User: The target is single-stranded DNA-binding protein.

Target sequence: MAGETVITIIGNLTADPELRTTRDGGAVANFSIAATPRVYDRQSQQWVDGDVLFLRCTAWRDLAEHCANSLAKGMRVIAQGRLQQRSYQAQDGSQRTVIELQVDEIGPSLRYATAQVRKMQSGGYQGGNANGGFGGNGDQQPQQAWQQSQAPADDPWSTPAEESEF

Starting minibinder sequence: SKEIRAKERKLRRSYMKQVSEISDEESREKKRIREEYGEDAEEELEKAWEKYQEKFAKAHEEYQKQMEEIKAQQ

This is the structural model for those sequences.
Amino acid sequence: MAGETVITIIGNLTADPELRTTRDGGAVANFSIAATPRVYDRQSQQWVDGDVLFLRCTAWRDLAEHCANSLAKGMRVIAQGRLQQRSYQAQDGSQRTVIELQVDEIGPSLRYATAQVRKMQSGGYQGGNANGGFGGNGDQQPQQAWQQSQAPADDPWSTPAEESEF
Amino acid sequence: SKEIRAKERKLRRSYMKQVSEISDEESREKKRIREEYGEDAEEELEKAWEKYQEKFAKAHEEYQKQMEEIKAQQ
């Protein structure tokens, strides 16, 4: 039992995930999520944007590789993980505290996009062509998910701009 | 007012773009450090993390200051 604080954040990636290999041969992915909450403004009686929340995230092992291969700058994601506090000394000598997220689960948000999911197979099979054509025509392994993951050119909050057909 | 909300939206977009640029820069620098130092990169990666955390913090502080100035115009 970890006793850790688990949270869910929904927001957009600020850059492509950075994938690296650890000394033990595992994988780590680093990325950040920016979320703008909607808050009720009692004076205008309207929902308005609140302050932006920026959260640095880390994913490990197979999840890290899947993040790097599936997610891109600008994509809207839903992530769940464990908060960790980190402290460091700033250049001006002051002590600073930052909160980071160790990601346990993450996926693309389907609020404004569609997704195609490729089920991972033991052994990393490379079927001669794309996975979408093999044996399972009812298999919804469609490349459109990655088309929806193309990052917007100049606005990280914009809706994914392009859908392409396979 | 609509004018004030438009200023807030513009500031959020500017902040998000700045954060995205810092994130891209950090990713490139960490990659370069790993290529240069290999298995000995740990100390340099920690220095980079602190450097970029400072850049993120500065961007956020300026965003908060400017947002407070806009909200004070109500």

Reply: All structures and outcomes here are computed predictions, and none has been tested by experiment.

User: The first trial makes W49I and E54F in the starting binder, our initial reference. What happens?

Reply: The pair is predicted to weaken binding greatly. In the binder's second helix, Trp49 lies against the target's Arg56, Arg86, Tyr88 and Val98 and hydrogen-bonds to its Glu100. Binder Glu54 hydrogen-bonds to target Tyr88 and forms a salt bridge with Arg96. The replacements can make none of these polar links, and the variant cannot be placed reliably on the target. Either substitution could be responsible.

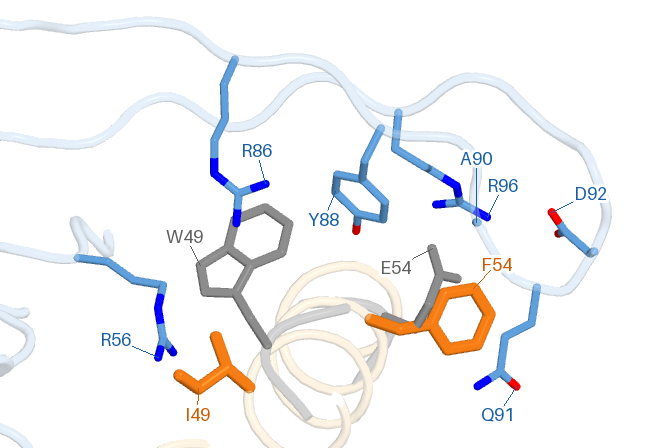
W49I and E54F near target Arg56, Arg86, Tyr88 and Arg96, with old side chains gray, new ones orange and target residues blue. Only one of the repeated predictions is pictured each time, with dashes for its possible hydrogen bonds; the description keeps to bonds found in a majority of the models.

User: What about Q53G, also in the second helix?

Reply: Predicted affinity is essentially unchanged, so the reference stays. Binder Gln53 hydrogen-bonds to target Arg56 and rests against Tyr88 and Val98, whereas glycine only grazes Arg56. The binder shifts, gaining some contacts along its first helix and losing others. The glutamine seems dispensable, perhaps because this adjustment compensates.

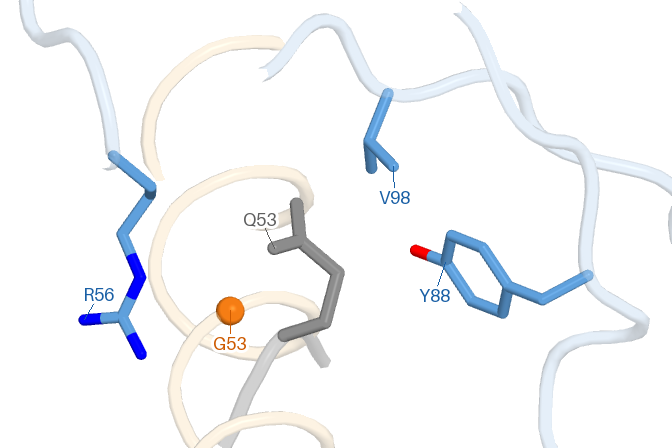
Q53G with target Arg56, Tyr88 and Val98.

User: And Y52R?

Reply: This variant is far less likely to bind, by the model, and has no dependable bound position. Binder Tyr52 hardly meets target Arg56, so lost contacts do not explain it. A positive charge near that arginine may be repelled, or the tyrosine may support the binder's own fold.

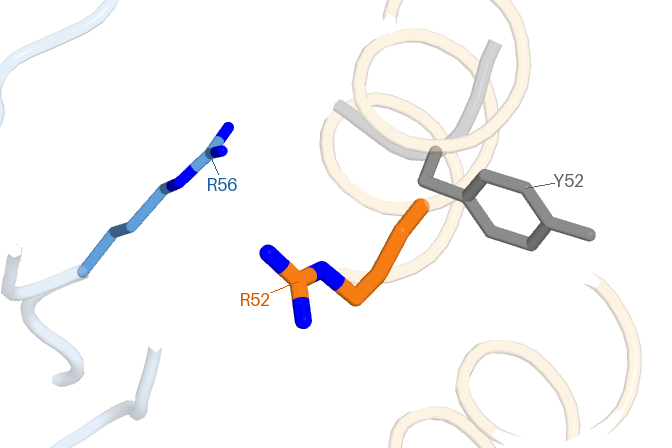
Y52R beside target Arg56.

User: How do R12F and Y63F fare together?

Reply: They are expected to hurt badly. Arg12, in the binder's first helix, hydrogen-bonds to the backbone of target Asp49 and Gly50, while Tyr63, in the second, bonds to the backbone of target Val52. Phenylalanine can do neither, and no reliable complex emerges. That does not establish that the bonds are essential, since the new rings may themselves be poorly accommodated.

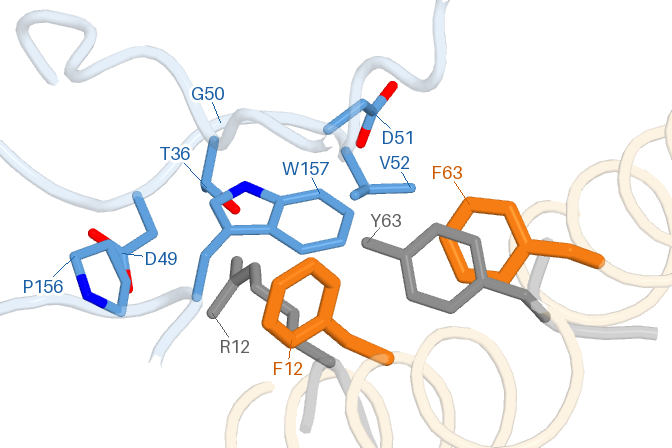
R12F and Y63F around target Asp49, Gly50, Asp51 and Val52.

User: What if the same positions take R12T and Y63H?

Reply: The model sees little difference from the reference, which stands. Binder Thr12 just brushes target Val52, and His63 makes no lasting contact. The original backbone hydrogen bonds can therefore go. Comparing the two trials suggests that this region tolerates polar replacements better than a pair of phenylalanines.

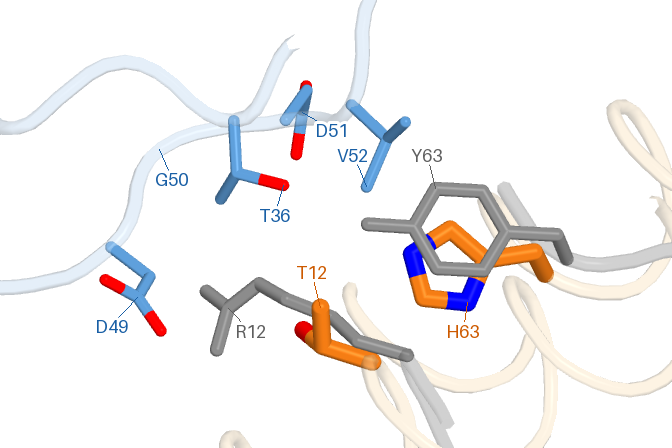
R12T and Y63H around target Asp49, Gly50, Asp51 and Val52.

User: What do F56W and M67R do in the second helix?

Reply: Their combined effect is computed to be neutral, and neither is kept. Binder Phe56 sits against target Phe54 and Arg56, and tryptophan retains only the Phe54 contact. Binder Arg67 forms a salt bridge with target Asp51, which methionine scarcely reached. A gain and a loss may cancel, or both may be minor.

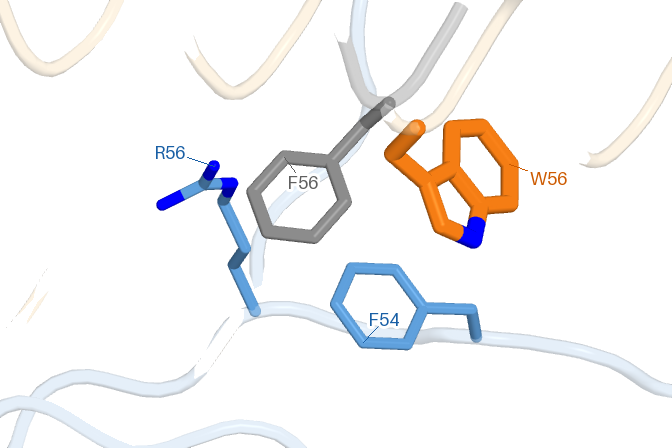
F56W with target Phe54 and Arg56.

User: And R12N with S23Y, in the first helix?

Reply: Predicted binding stays about level, leaving the reference in place. Binder Asn12 touches target Val52 but lacks the arginine's backbone bonds. Binder Ser23 hydrogen-bonds to target Thr14, while tyrosine instead reaches Ala15, Phe31 and Ser32 and bonds to the backbone of Asn30 and Phe31. Other contacts rearrange too, and the broader reach brings no net benefit.

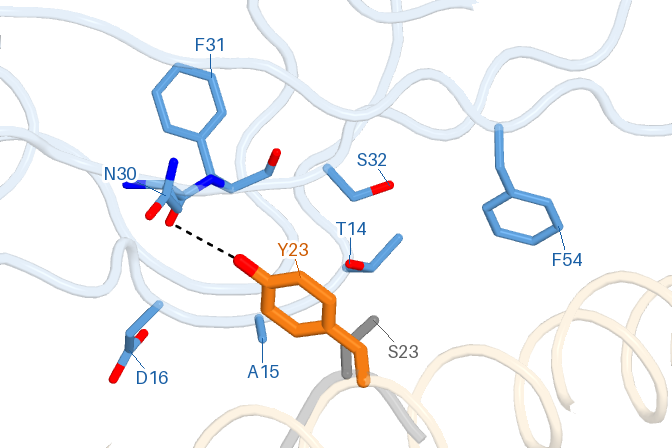
S23Y among target Thr14, Ala15, Asn30, Phe31 and Ser32.

User: What happens with K31Y and E54L?

Reply: Predicted affinity decreases sharply, and the binder's placement becomes uncertain. Lys31, in its first helix, has only marginal contact with target Glu18. Leucine at binder position 54 cannot reproduce the glutamate's links to target Tyr88 and Arg96. This makes E54L the more obvious suspect, though K31Y is not cleared.

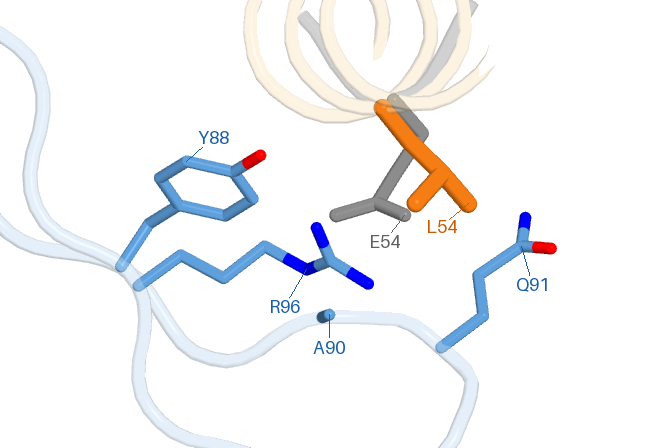
E54L near target Tyr88, Ala90 and Arg96, with the variant laid onto the earlier design's pose.

User: How about Q53M with E54A?

Reply: The combination is computed to be strongly unfavorable, with no trustworthy binding arrangement. It removes the binder's polar groups facing target Arg56, Tyr88 and Arg96. Large, medium and small nonpolar replacements for binder Glu54 have now all accompanied steep predicted losses. The glutamate probably matters, although each trial includes another substitution.

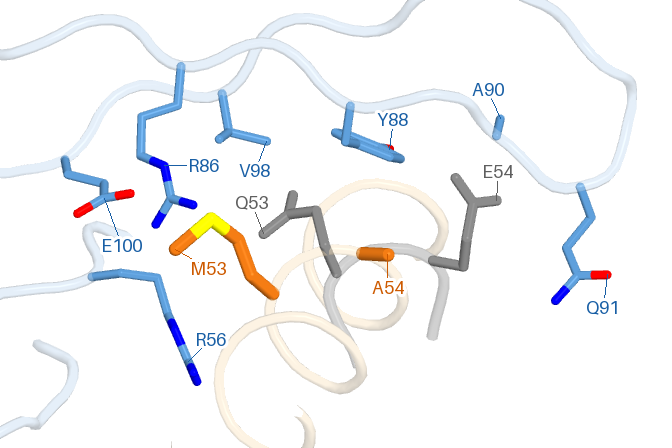
Q53M and E54A near target Arg56, Tyr88, Ala90 and Val98.

User: What does D24Y do in the first helix?

Reply: It is expected neither to help nor to hurt, and is set aside. Binder Asp24 forms a salt bridge with target Lys73, whereas tyrosine merely skims Ala15. That charge pair apparently contributes little, as is common when water competes for both partners.

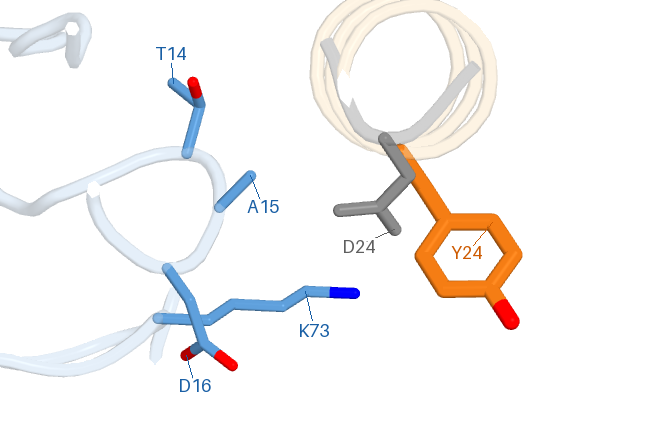
D24Y with target Thr14, Ala15 and Lys73.

User: And S20Y, one helical turn away?

Reply: This substitution is predicted to strengthen binding, and the variant becomes the reference. Binder Ser20 hydrogen-bonds to target Lys73 and the backbone of Thr14. Tyrosine spreads across Leu13, Thr14 and Lys73 and bonds to the backbone of Leu13. Its ring plausibly covers surface that serine is too small to fill. Elsewhere, binder Tyr63 gains a hydrogen bond to target Asp51.

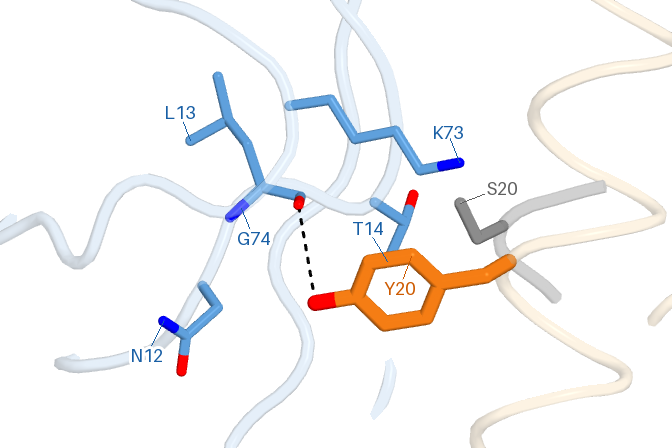
S20Y beside target Leu13, Thr14 and Lys73.

User: With Tyr20 in place, what do F56V and K71I do?

Reply: They make the design less likely to bind, by the model, and are dropped. Binder Val56 still meets target Phe54 but not Arg56. Near the end of the second helix, Ile71 trades lysine's faint contact with target Asp51 for faint ones with Ser44, Gln46 and Val48. The binder shifts, and its Met16 leaves target Ala34 and Val52. Tryptophan also lost the Arg56 contact without a net cost, so valine's smaller size or K71I may be the cause.

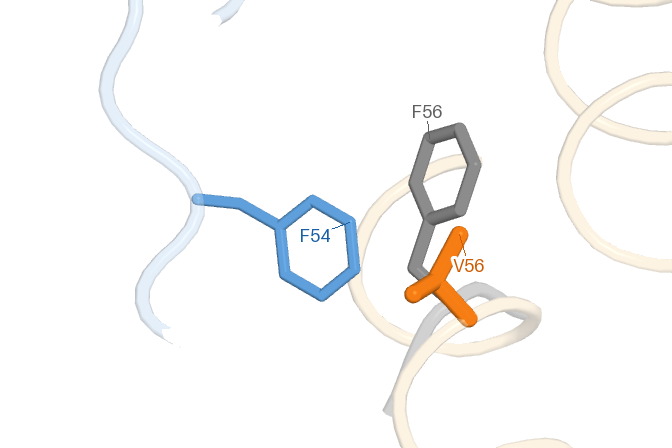
F56V beside target Phe54, with the old binder laid onto the new pose.

User: What about K30Y and E42G?

Reply: Predicted affinity increases, and both join Tyr20 in the reference. Lys30, in the binder's first helix, pairs with target Glu18 but also sits near the positive Arg56. Tyrosine stays against Glu18 without that likely repulsion. In the second helix, Gly42 gives up glutamate's salt bridge with target Arg20, while binder Leu45 settles against that arginine. Relieved repulsion or a closer fit could explain the gain, but the substitutions are not separated. Binder Tyr20 loses its bond to target Leu13, so the improved design does not depend on it.

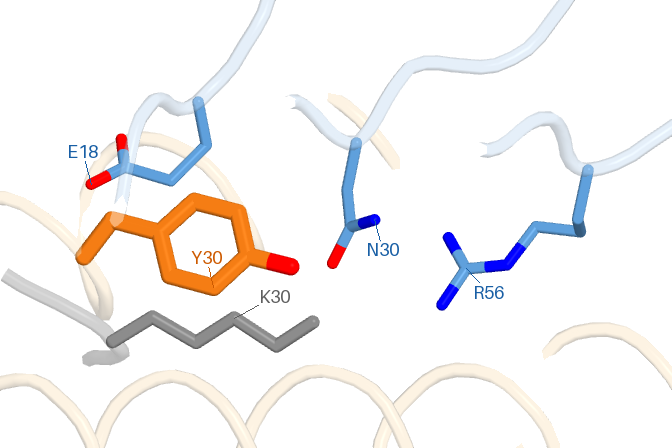
K30Y with target Glu18, Asn30 and Arg56.

User: How do E46W and Q53W fare in the second helix?

Reply: A large drop in affinity is predicted, so the reference holds. Binder Trp46 rests against target Arg20, as the glutamate did. Binder Trp53 loses the hydrogen bond to target Arg56 and the contact with Tyr88, but lies against Arg56, Val98 and Glu100 and bonds to Glu100. These contacts do not explain such a drop. Two bulky rings may fit awkwardly, or removing a negative charge beside Arg20 may be costly.

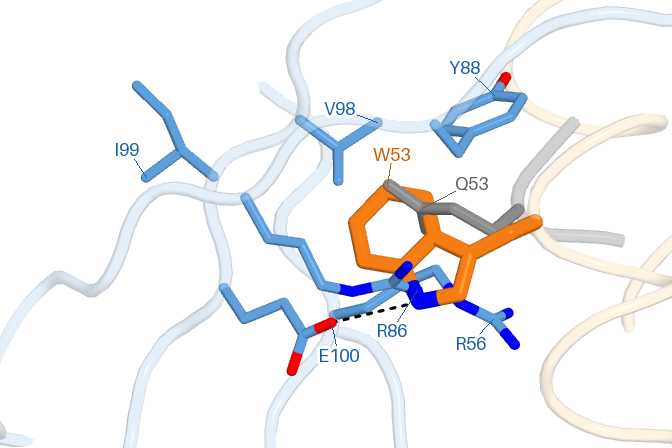
Q53W among target Arg56, Tyr88, Val98 and Glu100.

User: And V19I with K58V?

Reply: The pair is expected to help, and both are carried into the reference. Val19, in the binder's first helix, touches target Phe54, and the slightly larger isoleucine reaches Val52 as well, plausibly filling this hydrophobic patch better. Binder position 58 is only marginally in touch with target Arg96 either way, but removing its positive charge may favor the salt bridge that binder Glu54 now makes with that arginine. Neither substitution can claim the gain alone.

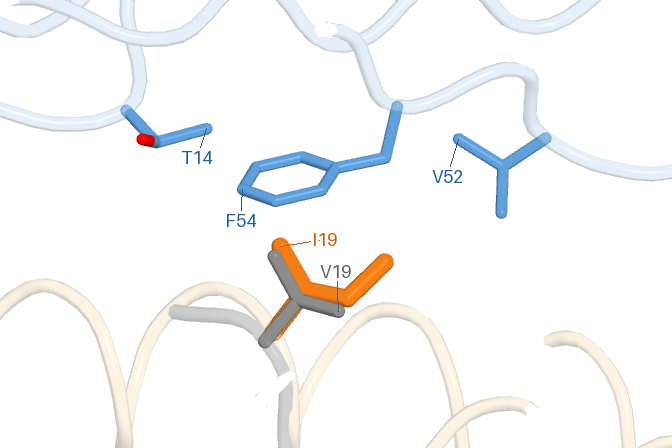
V19I with target Thr14, Val52 and Phe54.

User: What do S23N and Y63M do?

Reply: Together they are computed to be unfavorable, and are not adopted. Binder Asn23 keeps serine's hydrogen bond to target Thr14 and adds contact with Ala15. Binder Met63 loses tyrosine's bond to target Asp51 and finds no stable partner, while binder Ile19 slips off target Val52. Those losses may account for the result, though histidine was tolerated at position 63 in an earlier design and S23N could contribute.

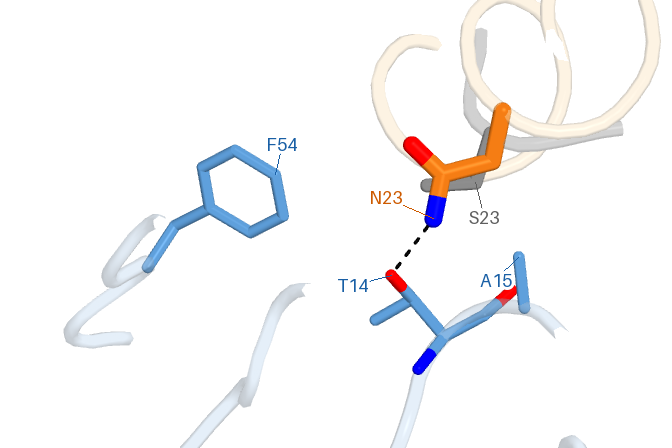
S23N with target Thr14, Ala15 and Phe54.

User: Which design is best overall, and what does this target want from a binder?

Reply: The best carries V19I, S20Y, K30Y, E42G and K58V. It is far more likely to bind than the starting design, by the model, and its interface is predicted with confidence.

Final sequence: SKEIRAKERKLRRSYMKQIYEISDEESREYKRIREEYGEDAGEELEKAWEKYQEKFAVAHEEYQKQMEEIKAQQ

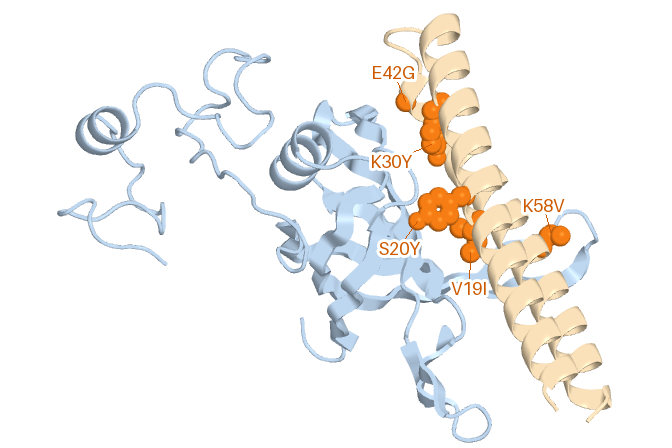
The whole final complex, with the target pale blue, the binder pale orange and side chains that differ from the start as orange spheres.

The predictions favor hydrophobic cover for the target's Val52 and Phe54, supplied by binder Tyr15, Met16, Ile19 and Phe56. They favor tyrosine at binder position 20 against target Thr14, the only gain traced to a single substitution. Near target Glu18, Arg20 and Arg56, the favored arrangement has an uncharged ring at binder position 30, glycine at 42 and Leu45 against the target, with Trp49 retained beside Arg56.

The target's arginines appear to suit acidic partners: binder Glu26 for Arg56, Glu50 for Arg86, and Glu54 and Glu61 for Arg96. Binder positions 12 and 24 look more forgiving, and Tyr63 seems worth keeping for its bond to target Asp51.

The predictions argue against arginine at binder position 52. With less certainty, because the substitutions came in pairs, they also discourage nonpolar residues at 54, smaller side chains at 49 or 56, phenylalanines at both 12 and 63, and tryptophans at both 46 and 53.